Target, a plasmid maintenance system killer protein from Eubacteriales: MTIIYDSTHMKKLCKDKKYALKAMDLIVYKKLSAIINFIENADSLLDIKNYPSFHFHDLDDEYKDQWAIYVGRTGYRIHIIPQDSNNKLIKKGDVTPYIKNIKIILIKEVSNHYDKQC

Starting antibody Fv: VH: QVQLVQSGAEVKKPGASVKVSCKASGYTFTDYYINWVRQAPGQGLEWMGWIDPSDGITNYAQKVQGRVTMTADTSTSTAYMDLRSLRSDDTAVYYCARHDFDRRYGHNIGIAVWGQGTTVTVSS VL: DIVMTQTPLSLSVTPGQPASISCKSSQSLENIAGFDELYWYLQKPGQPPQLLIYEASFRASGVPDRFSGSGSGTDFTLKISRVEAEDVGIYYCMQSLQPPYTFGQGTKVEIK

Backbone model:
Amino acid sequence: MTIIYDSTHMKKLCKDKKYALKAMDLIVYKKLSAIINFIENADSLLDIKNYPSFHFHDLDDEYKDQWAIYVGRTGYRIHIIPQDSNNKLIKKGDVTPYIKNIKIILIKEVSNHYDKQC
Amino acid sequence: QVQLVQSGAEVKKPGASVKVSCKASGYTFTDYYINWVRQAPGQGLEWMGWIDPSDGITNYAQKVQGRVTMTADTSTSTAYMDLRSLRSDDTAVYYCARHDFDRRYGHNIGIAVWGQGTTVTVSS
Amino acid sequence: DIVMTQTPLSLSVTPGQPASISCKSSQSLENIAGFDELYWYLQKPGQPPQLLIYEASFRASGVPDRFSGSGSGTDFTLKISRVEAEDVGIYYCMQSLQPPYTFGQGTKVEIK
């Protein structure tokens, strides 16, 4: 799949080890990096949904139309927005009919949601 | 209390179809996948597939691909498994089961809550 | 498909004695986050399976502490420190790393 990053900051968190280690532990970065690699080699969004430990699911409220991928046992989540073949952002209700054909995602956020809940 | 209650036993002839129901209660039905697992007499457990009730997306085991349809009715909180072109080796107990995830720590708890099972007998 | 192999297939245990069941997978069950997606179930006579251990080593809610899981990669073990009469049944390992989810052949545990 193709990954589009919402900002230079987000791209560096996912792709630049030295930059990422200013904001997260090495163990978190290694897991994040492995997930990014999985997504880059995936055929479609359905592959992400099929990977059980990701617990791929839609979000609501302030994160409406975003989806979460769990970074297992870290408290971190990756928030994504799927895109269609025309690079248009896909709303939640439109994901299901096209999930096998969605090959582009936007990474919106990578953060520790335990710290935000505390 | 979380509960999955399945429909009653069925006896079918080869070539027929069977539709097993699984009524969920005590939780938000659309928040959890429903797996279907079968067990032939004196045999082990065989995974058949899952359905996500929130969107109707399914994943079927290759062995039953083309003969199975899994559906979910969110208005009644009921999952269904329809198996067509029945053969004698489809004789089994069919279980529905809820897949759990611990959102706090990110544990994949797995197939955790099971229905009571539905016996399907296919005899000529 | 990931093949799950259990040993022994049958186990007869004196009450109060320990029991141990091995499960081997045809490939590593470690997910990309570094956890083993290995699960243990007990099916008591006439009952559906019940989850005992998730992610190789974590006890499910309400499971007694005499049950423990260990191992990693391709080799896993379920131990019962002191077998009780209520522990009789067939034990299954299962992987949920990837579909199709697969079970071991089962291990029948009996009291002698």

Binder residues are marked HC or LC for heavy or light chain, and unmarked residues belong to the target. Numbering runs sequentially along each chain and follows no antibody scheme.

The site spans helices and neighbouring loops. CDR-H2 surrounds Lys49, which forms salt bridges with HC Asp52 and HC Asp55, while CDR-H3 lies against Ser53, His55 and Tyr70. CDR-L1 reaches a hydrophobic patch formed by Ala34, Ile35, Phe38, Tyr51 and Phe54. CDR-L3 covers Pro52, and both chains meet Arg73, which pairs with LC Glu55. Every structure here, like every gain, loss or unchanged result, is computed rather than measured.

The starting Fv is the first template, and any variant that improves on the template replaces it.

## Variant 1: HC 101

HC p.Phe101Ile is predicted to diminish binding sharply. The original ring rests against Ser53, His55 and Tyr70, and with isoleucine the complex cannot be modelled reliably. A branched aliphatic side chain probably cannot replace that broad aromatic face.

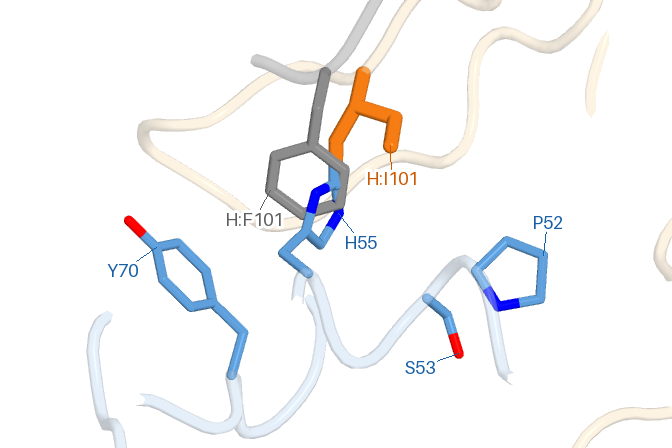
HC p.Phe101Ile beside Ser53, His55 and Tyr70, with the old side chain gray, the new one orange and target residues blue. Here and below, any dashes link polar atoms that lie close in one sampled model; the text follows the consensus of the predictions, so the two can differ.

## Variant 2: HC 104

HC p.Arg104Glu leaves predicted affinity about the same and is not kept. The arginine only grazes Tyr114, and the glutamate only grazes Gln117. Such marginal contact may be why either charge is tolerated.

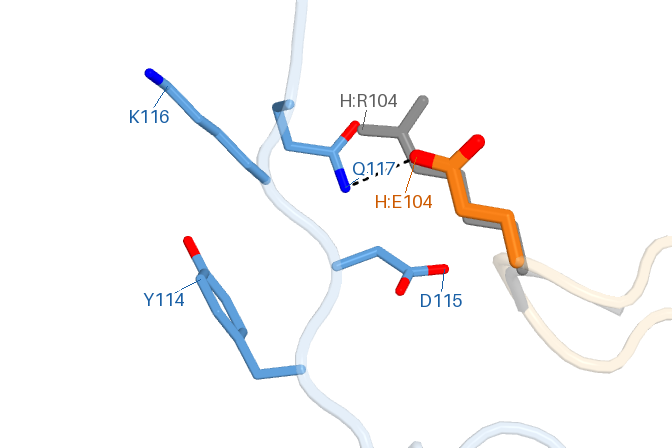
HC p.Arg104Glu near the target stretch from Tyr114 to Gln117.

## Variant 3: HC 55 and LC 32

HC p.Asp55Arg/LC p.Ile32Ser gives a large predicted loss, with no dependable binding mode. The first substitution puts a positive charge where aspartate paired with Lys49. The second removes a hydrophobic side chain from the patch around Phe38. Either could be responsible.

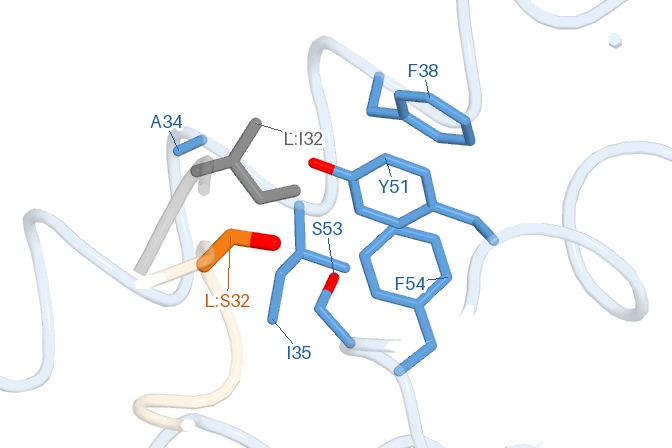
LC p.Ile32Ser with Ile35, Phe38, Tyr51 and Phe54.

## Variant 4: LC 58 and LC 96

With LC p.Phe58Tyr/LC p.Ser96Asp, the modelled interface deteriorates severely, leaving the Fv's placement uncertain. In the template, LC Phe58 lies against Arg73 and LC Ser96 brushes Pro52. The added hydroxyl or carboxylate may be hard to accommodate, but their effects cannot be separated.

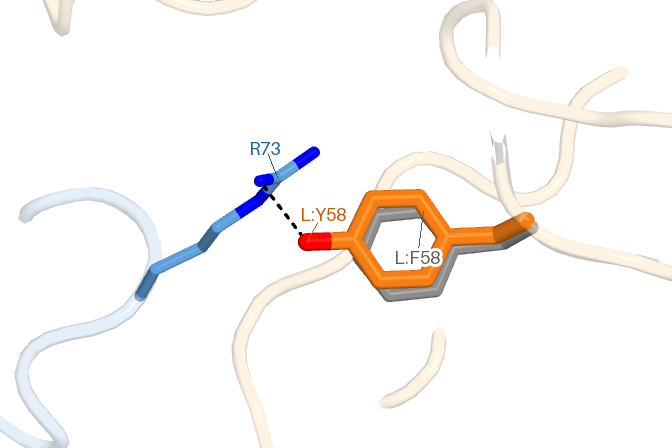
LC p.Phe58Tyr next to Arg73.

## Variant 5: LC 96

LC p.Ser96Arg is expected to reduce affinity greatly. The serine's faint contact with Pro52 does not explain this, and there is no trustworthy new structure to inspect. Perhaps the position lacks room for a long, charged side chain.

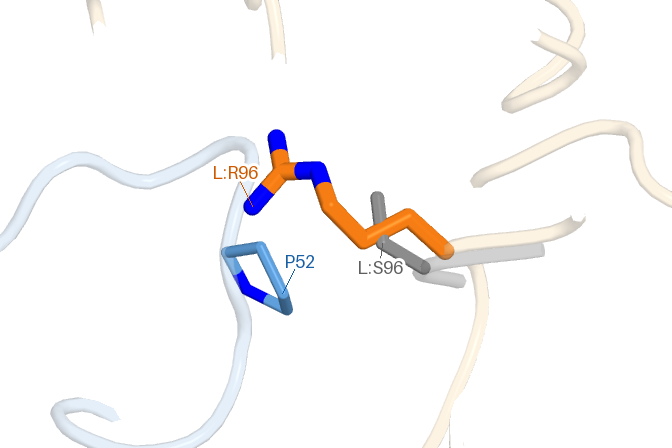
LC p.Ser96Arg beside Pro52.

## Variant 6: LC 37

A large predicted loss follows LC p.Glu37Ile. The glutamate hardly reaches Ser53, and the variant has no convincing bound arrangement, so the contacts offer little explanation. The glutamate might help shape the surrounding loops.

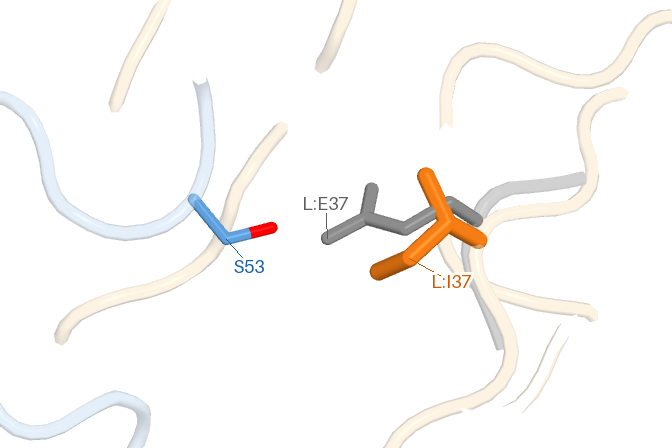
LC p.Glu37Ile near Ser53.

## Variant 7: HC 57 and HC 103

HC p.Ile57Glu/HC p.Arg103Tyr is predicted to diminish binding drastically, and no reliable complex emerges. HC Ile57 had nestled against Lys49, Thr96 and Ile99, while HC Arg103 hydrogen-bonded to His55 and leaned on Tyr70. A carboxylate may be costly near Ile99, though the new ring could also fit poorly.

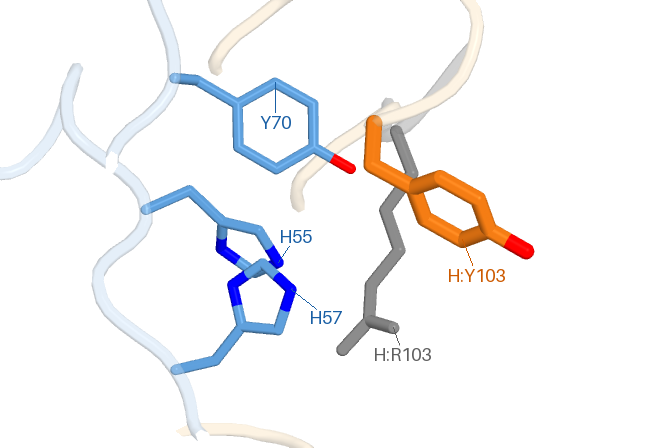
HC p.Arg103Tyr, overlaid on the template's pose, with His55, His57 and Tyr70.

## Variant 8: HC 59 and LC 97

For HC p.Asn59Leu/LC p.Leu97Phe, the predicted loss is large and the binding mode unresolved. Leucine cannot reproduce the hydrogen bond from HC Asn59 to Asn50. LC Leu97 only skims Tyr51 and Pro52, and a bulkier ring there might crowd its neighbours. Neither substitution is tested alone.

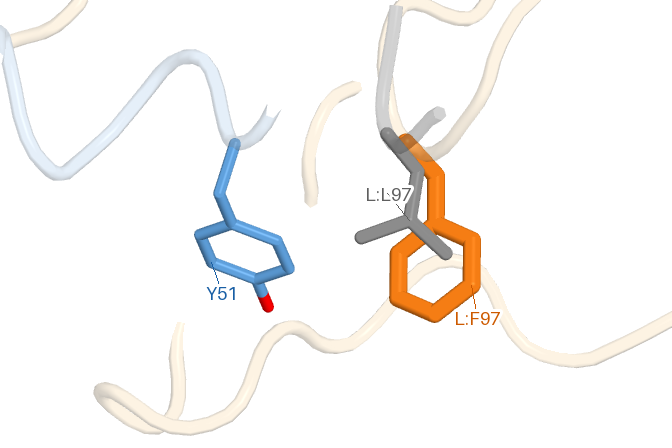
LC p.Leu97Phe beside Tyr51.

## Variant 9: HC 57 and LC 33

HC p.Ile57Val/LC p.Ala33Gly is expected to reduce affinity markedly, with no credible placement on the target. Each substitution removes just one carbon. Valine may loosen the fit against Lys49, Thr96 and Ile99. LC Ala33 scarcely meets Lys31 and Gly72, but glycine could make its loop too flexible.

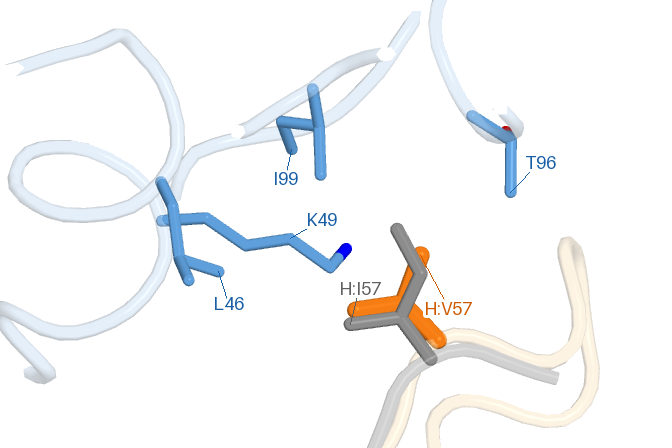
HC p.Ile57Val among Leu46, Lys49, Thr96 and Ile99.

## Variant 10: HC 103

HC p.Arg103Glu is expected to enhance affinity and becomes the template. The arginine's hydrogen bond to His55 and packing against Tyr70 give way to a hydrogen bond with Tyr70. Elsewhere, HC Asp52 loses its packing against Lys49. An acid plausibly suits this spot because the positively charged Arg77 is nearby.

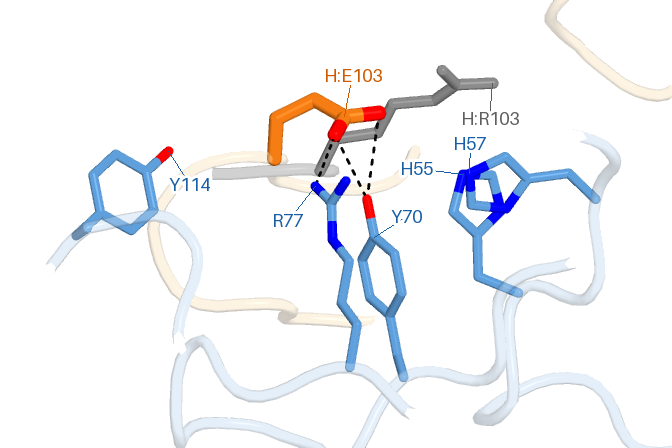
HC p.Arg103Glu with His55, Tyr70, Arg77 and Tyr114.

## Variant 11: HC 55

With HC p.Asp55Thr, the modelled interface improves greatly, and the substitution is carried forward. The aspartate's salt bridge to Lys49 goes, but threonine rests against Trp67 and hydrogen-bonds through its backbone to Thr96. HC Tyr33 and HC Asp52 now pack against Lys49, and HC Tyr33 bonds to the backbone of Phe56, although HC Ile57 loses touch with Ile99.

Since HC Asp52 already offers Lys49 a countercharge, a second acid may be unnecessary. The neutral, partly nonpolar threonine seems to let this region settle more closely.

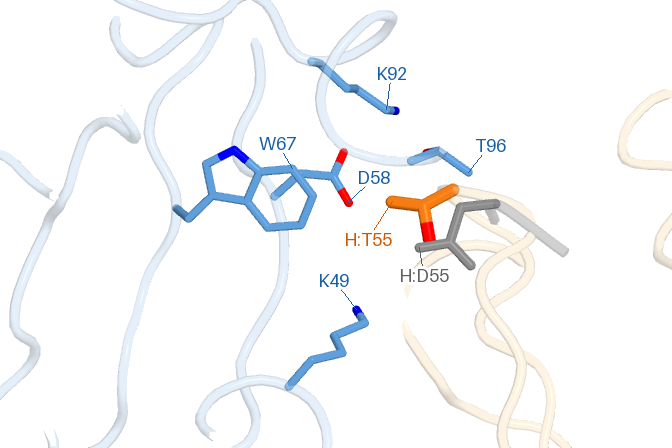
HC p.Asp55Thr with Lys49, Asp58, Trp67, Lys92 and Thr96.

## Variant 12: LC 101

LC p.Tyr101Lys brings a predicted loss. The tyrosine covers Pro52, whereas lysine finds no lasting partner. Backbone hydrogen bonds from HC Glu103 to Arg77 and from HC Tyr105 to Arg73 also disappear, as does the packing of HC Tyr33 against Lys49. The ring on proline may therefore help seat the whole Fv.

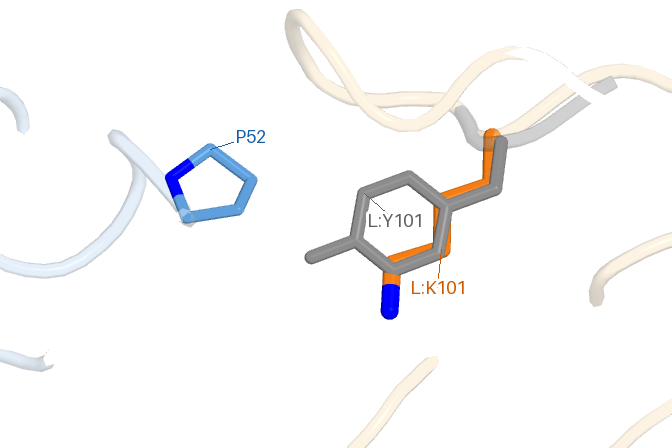
LC p.Tyr101Lys next to Pro52.

## Variant 13: HC 101 and LC 32

HC p.Phe101Arg/LC p.Ile32Thr is predicted to diminish binding severely, and its bound structure is too uncertain to interpret. It removes the ring facing His55 and Tyr70 and introduces a hydroxyl at the hydrophobic patch. The result agrees with variant 1, but either substitution could contribute.

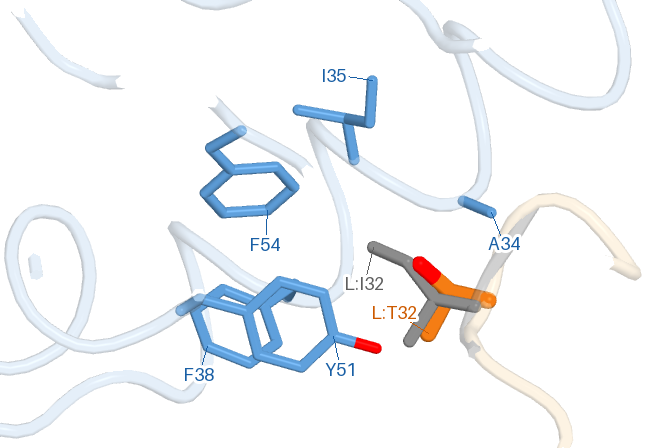
LC p.Ile32Thr, overlaid on the template's pose, with Ile35, Phe38, Tyr51 and Phe54.

## Variant 14: LC 101

LC p.Tyr101Phe is essentially neutral for predicted binding, so the template keeps tyrosine. Phenylalanine preserves the contact with Pro52. Taken with the lysine variant, this suggests that the ring matters and the hydroxyl is dispensable.

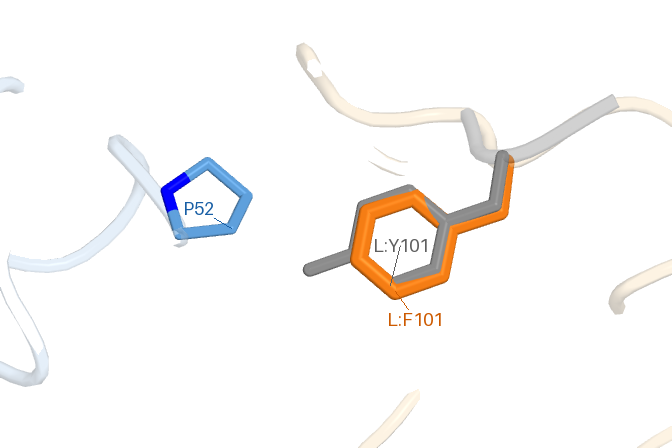
LC p.Tyr101Phe next to Pro52.

## Variant 15: LC 32 and LC 96

The modelled interface is next tested with LC p.Ile32Glu/LC p.Ser96Asp, and it deteriorates sharply. LC Glu32 retains contact with Ala34 and Tyr51, including the backbone hydrogen bond, but loses Ile35, Phe38 and Phe54. LC Asp96 stays at the fringe of Pro52.

The heavy chain gains packing at Asn50, Pro52 and Ile99 while losing hydrogen bonds to Arg73, Arg77 and Lys92. Charge on the hydrophobic patch is a likely cause, although LC p.Ser96Asp also figured in the loss in variant 4.

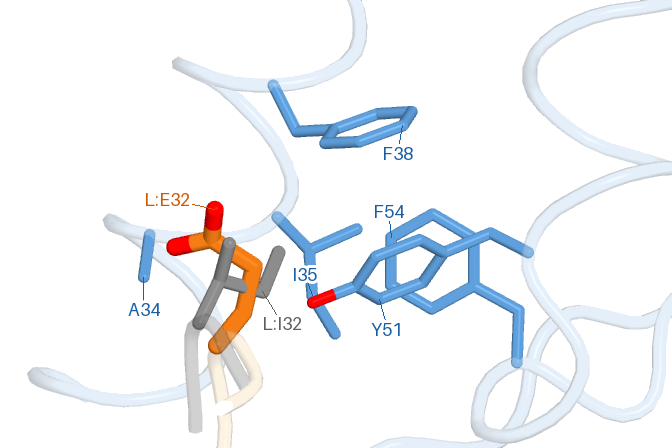
LC p.Ile32Glu with Ala34, Ile35, Phe38, Tyr51 and Phe54.

## Variant 16: HC 107 and LC 35

HC p.His107Ser/LC p.Phe35Ile is predicted to boost binding, and both substitutions enter the template. Serine gives up the histidine's hydrogen bond and close packing with Arg73. LC Ile35 still meets Gly72 and Arg73 but does not reach Lys31 as the ring did.

New hydrogen bonds join the backbones of HC Tyr105 and Gly75, and link LC Asn31 to Ser53. Less bulk around Arg73 may let the loops approach more closely, though neither substitution can be credited alone.

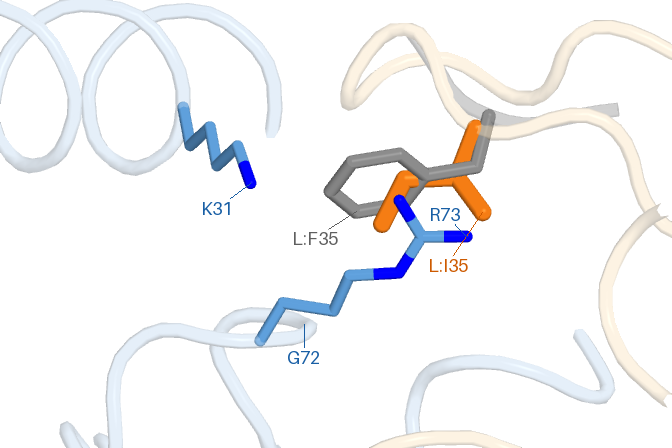
LC p.Phe35Ile with Lys31, Gly72 and Arg73.

## Variant 17: LC 32 and LC 33

LC p.Ile32Val/LC p.Ala33Val yields a predicted gain and is kept. LC Val32 releases Ala34 and Ile35 but holds Phe38, Tyr51 and Phe54, along with its backbone bond to Tyr51. LC Val33 keeps the alanine's contact with Lys31 and picks up Ile35. The adjacent valines appear to share the hydrophobic surface more effectively, but their separate contributions are unknown.

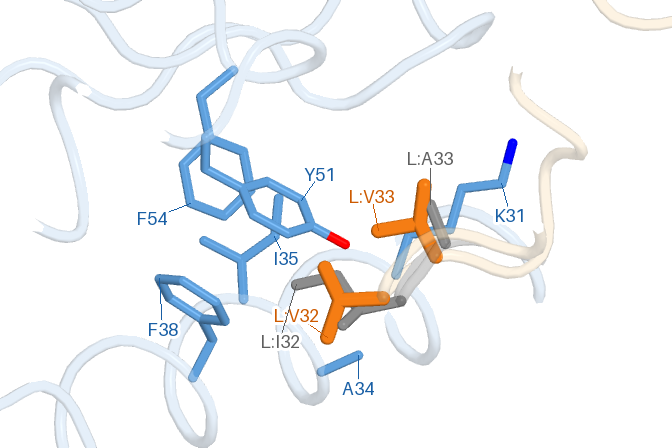
LC p.Ile32Val/LC p.Ala33Val with Lys31, Ile35, Phe38, Tyr51 and Phe54.

## The resulting design

Variant 17 is the best overall, with a large predicted gain over the start. It carries HC p.Asp55Thr/p.Arg103Glu/p.His107Ser and LC p.Ile32Val/p.Ala33Val/p.Phe35Ile, and its interface is modelled with confidence.

Final Fv: VH: QVQLVQSGAEVKKPGASVKVSCKASGYTFTDYYINWVRQAPGQGLEWMGWIDPSTGITNYAQKVQGRVTMTADTSTSTAYMDLRSLRSDDTAVYYCARHDFDERYGSNIGIAVWGQGTTVTVSS VL: DIVMTQTPLSLSVTPGQPASISCKSSQSLENVVGIDELYWYLQKPGQPPQLLIYEASFRASGVPDRFSGSGSGTDFTLKISRVEAEDVGIYYCMQSLQPPYTFGQGTKVEIK

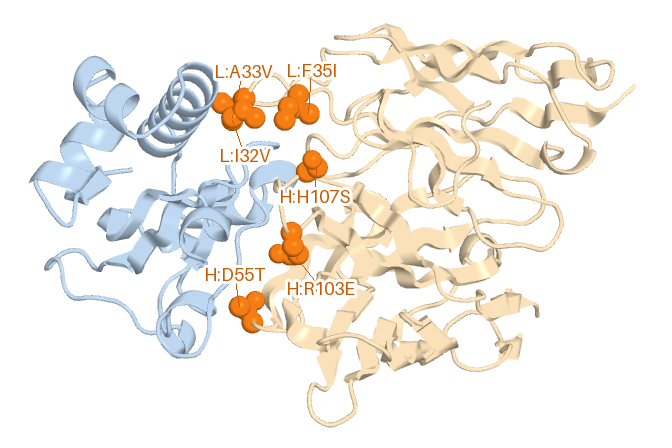
The final complex, with the target pale blue, the binder pale orange and side chains that differ from the start as orange spheres.

## What the target asks of a binder

The predictions favor aromatic rings at HC 101, against His55 and Tyr70, and at LC 101, where tyrosine or phenylalanine covers Pro52. They favor aliphatic side chains at LC 32 and LC 33 for the hydrophobic patch. Every variant with a polar residue at LC 32 fares poorly, though each carries a second substitution.

The clearest individual predicted gains come from threonine at HC 55, against Trp67, and glutamate at HC 103, which bonds to Tyr70 and, in the final model, forms a salt bridge with Arg77. Lys49 remains held by HC Tyr33, HC Asp52 and HC Ile57. Around Arg73, the models prefer the smaller pair of HC Ser107 and LC Ile35, with LC Glu55 supplying the countercharge.

The predictions argue against isoleucine at HC 101 or LC 37, lysine at LC 101, and charge at LC 96. Less certainly, because the evidence comes from paired substitutions, they also discourage changing HC Ile57 or HC Asn59. As LC 37 and LC 96 show, a residue that hardly contacts the target is not necessarily free to vary.